Student: How does a small helical binder grip a surface where greasy side chains lie among charged and polar ones?

Tutor: It has to cover nonpolar patches without stranding polar groups away from water. That is the problem on this peptidylprolyl isomerase from Desulfurobacterium. The structures and binding effects we discuss are a model's plausible estimates, not measurements.

Student: The target sequence is MMKKLLTALTIITVATTPVMAKSKIIAKVDNVTITQQDLNNLLDSLPTQYDKNDPKVRKELIKFLIDQEILVQEARREGIDKDPKVKKQIENTIKQILATALLNKKIPESKIKVTDKELKAFYEKHKNELKGLDGKPVPFDQIKNFLKAQLIKQKQQQAVEEYINSIKKNHKIEIIGEGK

The starting 66-residue minibinder is SKTEPEKIAEEAIKITDEVFEGGDPRDLMERIESAIARAEEDPGNKKNQEALKTLNLLRFIVSLRL

The predicted pose of the binder on its target:
């Protein structure tokens, strides 16, 4: 549950683009422009130490942007975006993007902290459930990173639940139908 | 020794090189999806978040070559 929500967060950085100064047009597919900003967004997805000035790399990414746009326009011409299954997938993807973007804005990852004190307390509470081959609790140092990851997930889940509960009062909610 | 996020980041760099050098798209796709799954096990890690950003782009590029 929490893992899927965090995965969606890593996909979405595009929806919050401010009103930008002019971006140079580098290609056109019919009436759709492809800009330097589109290319830069892809270059920024490459590993930090990668040579983003390599003309071969830039050519391949421009080709990709062009190919992607051609495929999208052809899909729309054929009505693929109107297919009920595809339309539902698009709707669900938009819901995931918007919900994830809101949670990321309200509960930024930088605010999820796990102290050493909390981590040790969590270990002490559960250590008898975490036994090694000798039948004794796995030492804290050996499992610390795993426990930290688990506690971060728990804290994030709690923060999300609290946020959702805090905003529910602003919405009219009716459950109509099966509750099984 | 190297951490799992460091190993994933190194694999992402190797895959990036091979994508732009024209490596076998079927082999690349398997490695991309494996690396994505590994990174998603700890998605709060910053190195994993950066690797996922790269790997998701590469997955899309390689998918057009299959």

Each variant makes substitutions in the incumbent, the best binder so far. What does Leu52Lys do? That helix 3 leucine has no lasting contact with the target.

Tutor: Predicted affinity is essentially unchanged, and the starting design remains the incumbent. Lysine finds no steady partner either, which probably explains the indifference.

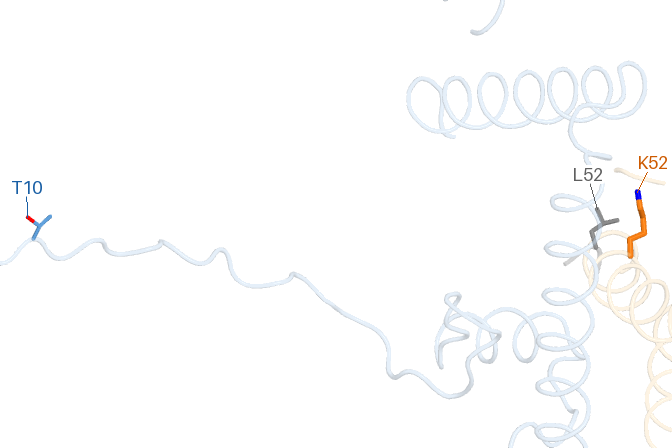
Leu52Lys near target Thr10, with the old side chain gray, the new one orange and target residues blue. Throughout, dashed lines are the polar contacts of just the one model drawn; the text goes by what most predictions agree on, which may be fewer bonds.

Student: And Thr54Leu? This helix 3 threonine rests on target Pro47 and hydrogen-bonds to the backbone of target Ser45, partly through its own backbone.

Tutor: Predicted binding is far weaker, so threonine stays. No reliable pose emerges. Leucine is larger and lacks a hydroxyl, so it plausibly disrupts a close polar fit.

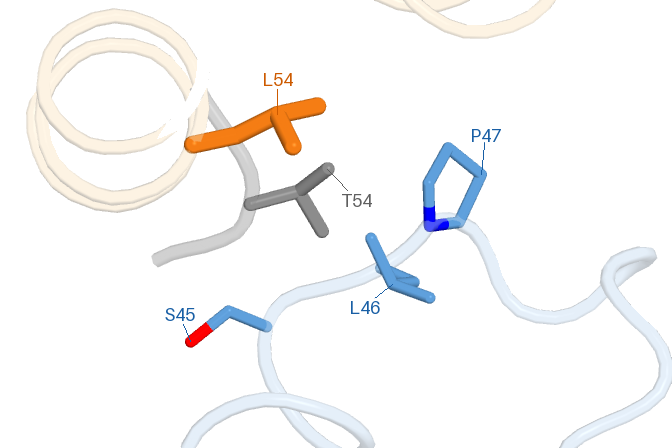
Thr54Leu with target Ser45, Leu46 and Pro47.

Student: What about Ile13Val, in helix 1, where isoleucine lies against target Pro47 and Gln49?

Tutor: The calculation has no real preference, and isoleucine is kept. The pose shifts and binder Asn56 meets target Ile11, but valine holds both original partners, suggesting the extra carbon is dispensable.

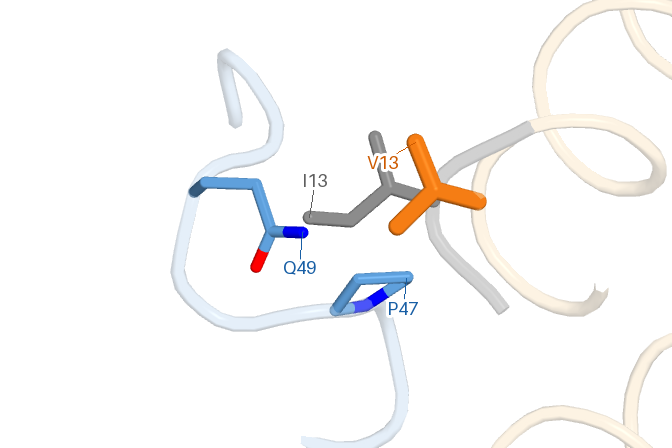
Ile13Val with target Pro47 and Gln49.

Student: Phe60Ser replaces a helix 3 ring that sits against target Phe64. How does it fare?

Tutor: Predicted affinity is higher, and this variant becomes the incumbent. Serine still touches target Phe64, while binder Leu64 gains contact with target Gln68. Perhaps the ring crowds the interface and a smaller residue lets the helix settle.

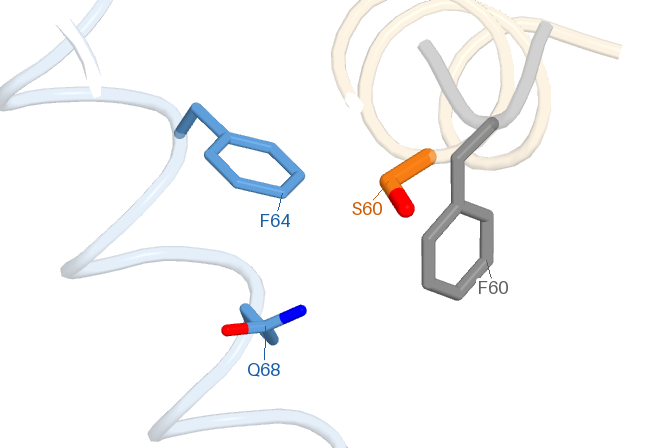
Phe60Ser with target Phe64 and Gln68.

Student: Suppose Asp17Ser and Arg65Asn come together. Asp17, in helix 1, hydrogen-bonds to target Tyr50, and Arg65, in helix 3, forms a salt bridge with target Glu60.

Tutor: The pair is expected to hurt greatly and is dropped. The binder adopts a different pose, with Ser17 grazing target Gly132 and Leu133, and Asn65 hydrogen-bonding to target Gln150 and Lys153. The original polar links may hold it in register, but we cannot apportion the loss.

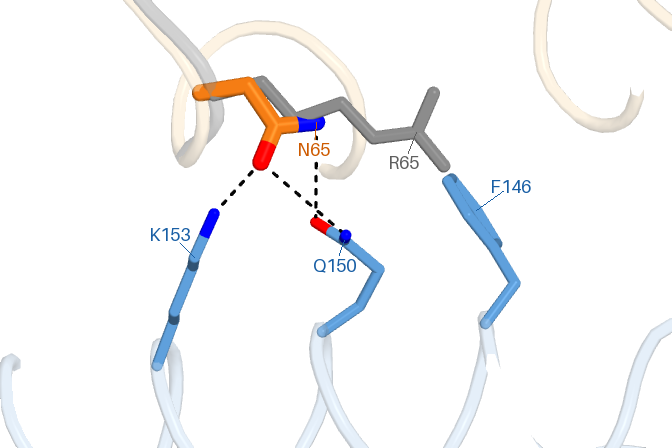
Arg65Asn with target Phe146, Gln150 and Lys153, the old binder overlaid on the new pose.

Student: What happens with Asn56Tyr? In the incumbent, this helix 3 asparagine has no steady partner on the target.

Tutor: Predicted binding is about the same, so the incumbent stands. Tyrosine makes no stable contact either, and presumably its ring has nothing to cover.

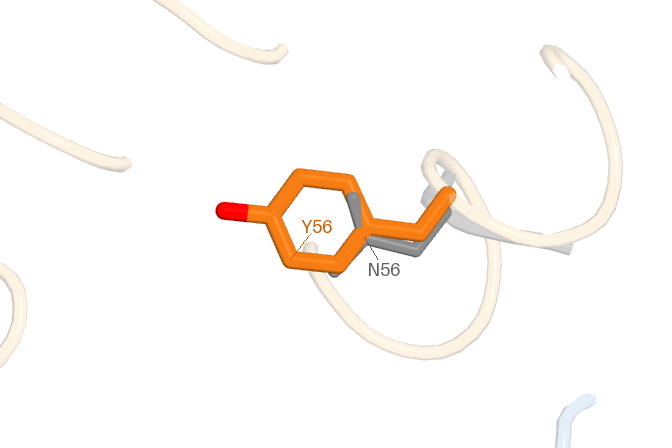
Asn56Tyr, with no target residue near enough to draw.

Student: And Gly44Leu together with Asn56Tyr? The glycine is in a loop, and neither old residue consistently touches the target.

Tutor: This is a better predicted binder, and both substitutions are carried forward. Leu44 lies against target Leu103 and makes a backbone hydrogen bond with target Gln156, while Tyr56 only brushes target Gln96. Binder Thr3 and Asp42 now meet target Ala149 and Lys153, respectively, and binder Lys46 makes a backbone hydrogen bond with target Glu109, although binder Leu64 leaves target Gln68. Since Asn56Tyr alone is neutral, leucine probably drives the gain by covering another nonpolar patch.

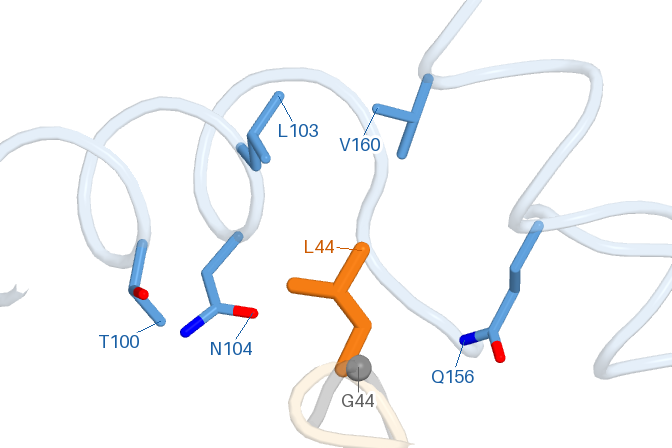
Gly44Leu with target Thr100, Leu103, Asn104, Gln156 and Val160, the old binder overlaid on the new pose.

Student: What does Ser60Trp do, where serine touches target Phe64?

Tutor: It is disfavored by the calculation, and serine stays. Tryptophan reaches target Leu5, Phe64 and Gln68, but binder Leu64 loses target Leu71. As with phenylalanine, bulk here may interfere with the seating of the helix.

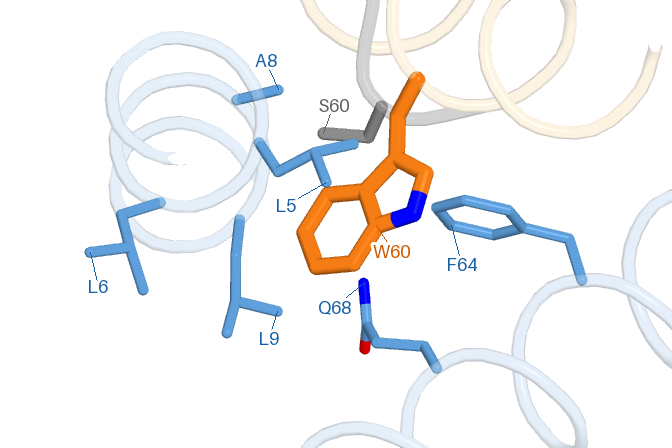
Ser60Trp with target Leu5, Leu6, Ala8, Leu9, Phe64 and Gln68.

Student: How about Glu40Leu with Asp42Ser? Glu40, in helix 2, skims target Gln96, and Asp42, in the loop, leans on target Lys153.

Tutor: Predicted affinity is lower, so neither is kept. Leu40 has no steady contact, and Ser42 scarcely reaches the lysine. Removing negative charge beside that positive side chain could be costly, though neither substitution is isolated.

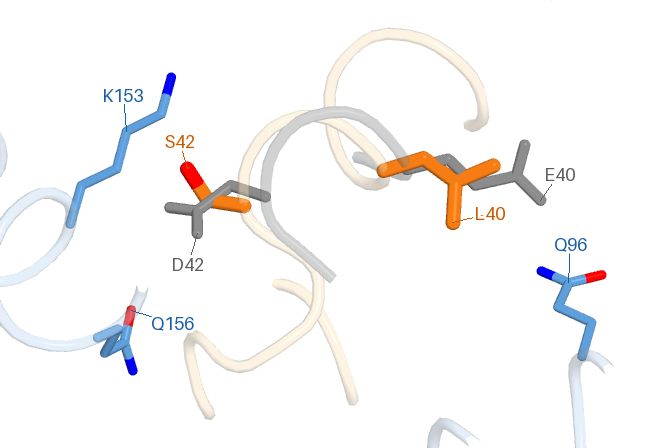
Asp42Ser and Glu40Leu with target Gln96, Lys153 and Gln156.

Student: Consider Phe20Ile with Asn45Arg. Phe20, in helix 1, nestles among target Leu46, Tyr50, Val57, Glu60 and Leu61, with a backbone hydrogen bond to target Lys56. The loop's Asn45 lightly touches target Glu109 and Gln156.

Tutor: Together they make a poorer predicted binder and are set aside. Ile20 touches target Lys56, Val57 and Glu60 but misses Leu46, Tyr50 and Leu61, and Arg45 finds no steady partner. Binder Leu64 gains target Asp67, but binder Thr3 loses its contact and Thr54 its backbone-to-backbone bond. An underfilled hydrophobic pocket is a likely cause, although arginine may contribute.

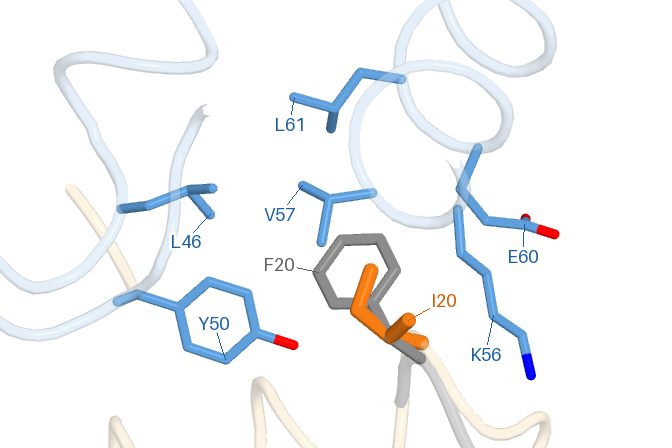
Phe20Ile with target Leu46, Tyr50, Lys56, Val57, Glu60 and Leu61.

Student: And Tyr56Thr, where tyrosine just brushes target Gln96?

Tutor: Predicted affinity holds level, and tyrosine remains. Threonine has no lasting contact. Elsewhere, binder Ser1, Thr3 and Lys53 gain contacts, while binder Thr54 loses its backbone-to-backbone bond and Leu64 loses target Leu71. Position 56 itself seems to contribute little.

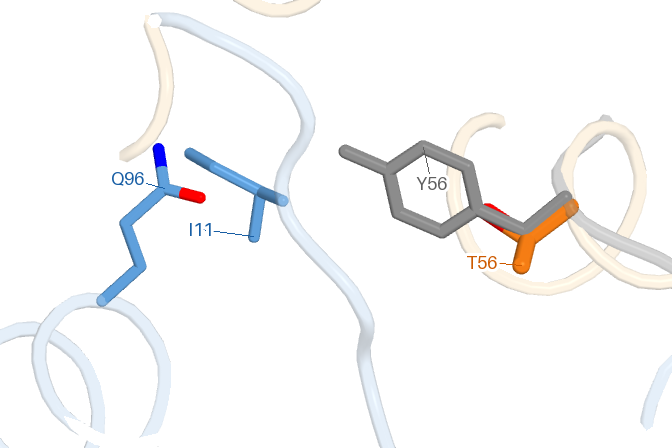
Tyr56Thr with target Ile11 and Gln96.

Student: Glu21Asp shortens a helix 1 side chain that forms a salt bridge with target Lys56. What follows?

Tutor: The calculation sees little difference, so glutamate stays. Aspartate only just reaches the lysine. The bridge may be worth little, or the retained charge may suffice.

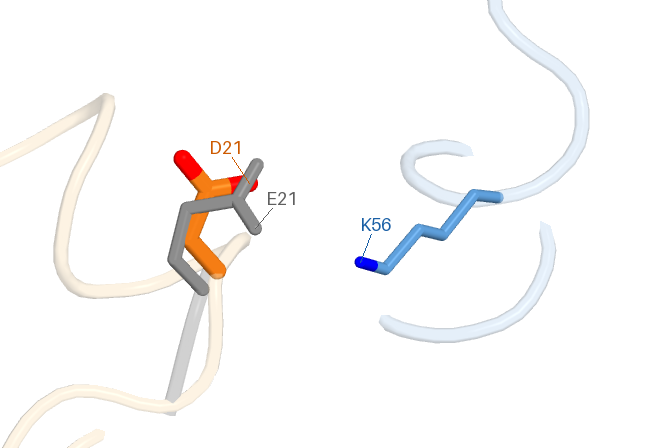
Glu21Asp with target Lys56.

Student: What about Ser60Gly, removing the side chain beside target Phe64?

Tutor: It is expected neither to help nor to hurt, and serine is retained. Glycine hardly touches target Phe64; binder Leu57 gains target Leu61, while binder Leu64 loses target Leu71. Smallness apparently matters more here than the hydroxyl.

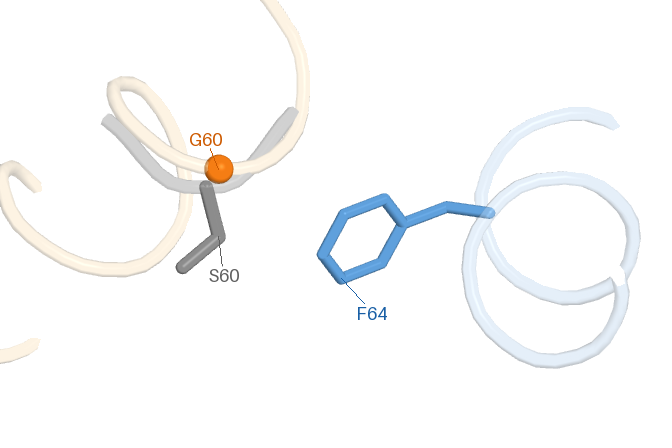
Ser60Gly with target Phe64.

Student: Take Leu44Ile with Leu57Lys. Leu44 contacts target Leu103 and Gln156, and Leu57, in helix 3, lies against target Leu42, Ser45 and Phe64.

Tutor: Predicted affinity is much lower, and both leucines stay. Ile44 touches target Lys153 and Gln156, losing Leu103 and the hydrogen bond. Lys57 keeps target Leu42 and Ser45 but loses Phe64. Binder Lys53 and Leu64 gain contacts, while Thr54 loses its backbone-to-backbone bond. A charge in greasy surroundings could be responsible, as could isoleucine's different branching.

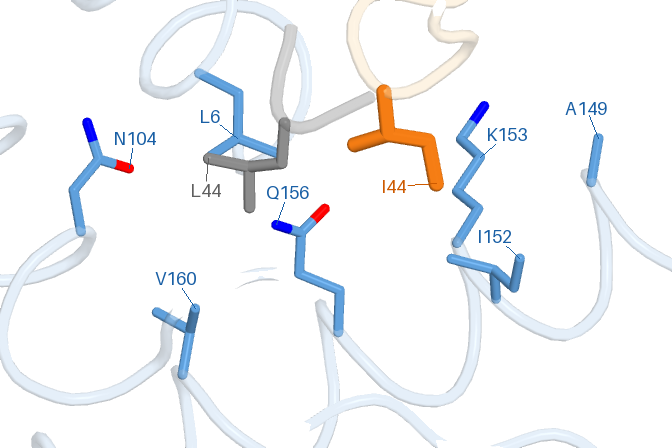
Leu44Ile with target Leu6, Asn104, Ala149, Ile152, Lys153, Gln156 and Val160.

Student: And Ile13Met? In the incumbent, that isoleucine rests on target Pro47.

Tutor: Predicted binding barely moves, so isoleucine stays. Methionine also reaches target Gln49 and Tyr50, while binder Thr3 loses target Ala149. Given the valine result, this position seems to accept various nonpolar shapes.

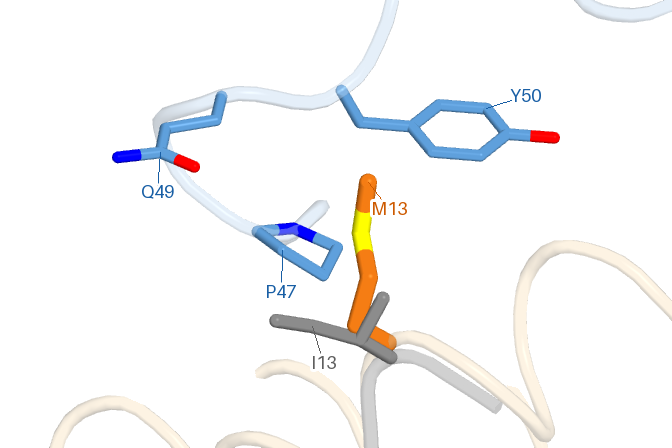
Ile13Met with target Pro47, Gln49 and Tyr50.

Student: What does Leu44Gln do to the loop residue that covers target Leu103 and hydrogen-bonds through its backbone to target Gln156?

Tutor: Predicted binding is weaker, and leucine is kept. Glutamine preserves that bond and lies against target Gln156, but leaves Leu103. Binder Thr3 and Asp42 lose their contacts too. This suggests that the nonpolar side chain matters beyond the backbone bond.

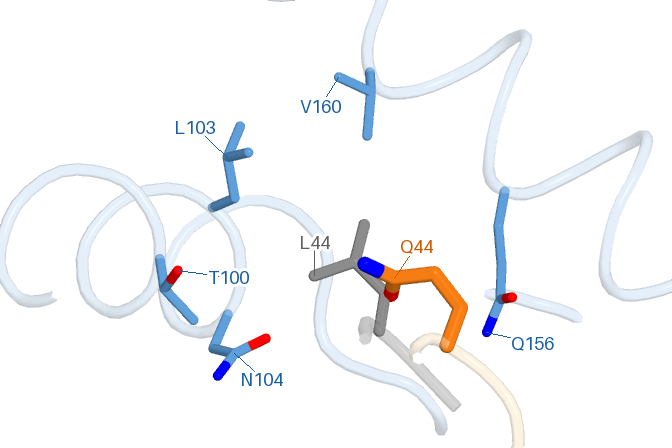
Leu44Gln with target Thr100, Leu103, Asn104, Gln156 and Val160.

Student: Which design comes out best?

Tutor: The one carrying Gly44Leu, Asn56Tyr and Phe60Ser. It is a far better predicted binder than the start, with a confidently modelled interface. Its sequence is SKTEPEKIAEEAIKITDEVFEGGDPRDLMERIESAIARAEEDPLNKKNQEALKTLYLLRSIVSLRL

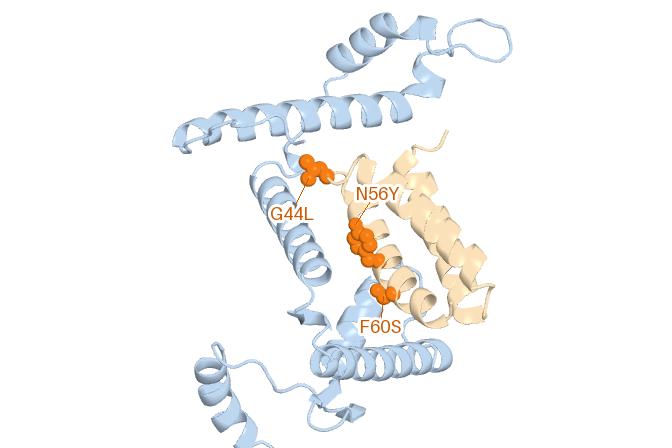
The final complex, with the target pale blue, the binder pale orange and side chains differing from the start as orange spheres.

Student: So what does this target want from a binder?

Tutor: The predictions favor leucine at binder position 44 against target Leu103, a small residue at 60 beside target Phe64, and Thr54 against the backbone of target Ser45. The modelled hydrophobic contact also rests on binder Phe20, Leu57, Ile61 and Leu64, though Ile61 and Leu64 are never varied. Keeping Phe20, Leu57 and the charged Asp17, Asp42 and Arg65 looks prudent, with the caveat that each is changed only in a pair. Binder positions 13, 21, 52 and 56 tolerate the substitutions tried. The calculation disfavors large rings at 60, leucine at 54 and polar glutamine at 44, and touching more of the target does not by itself raise predicted affinity.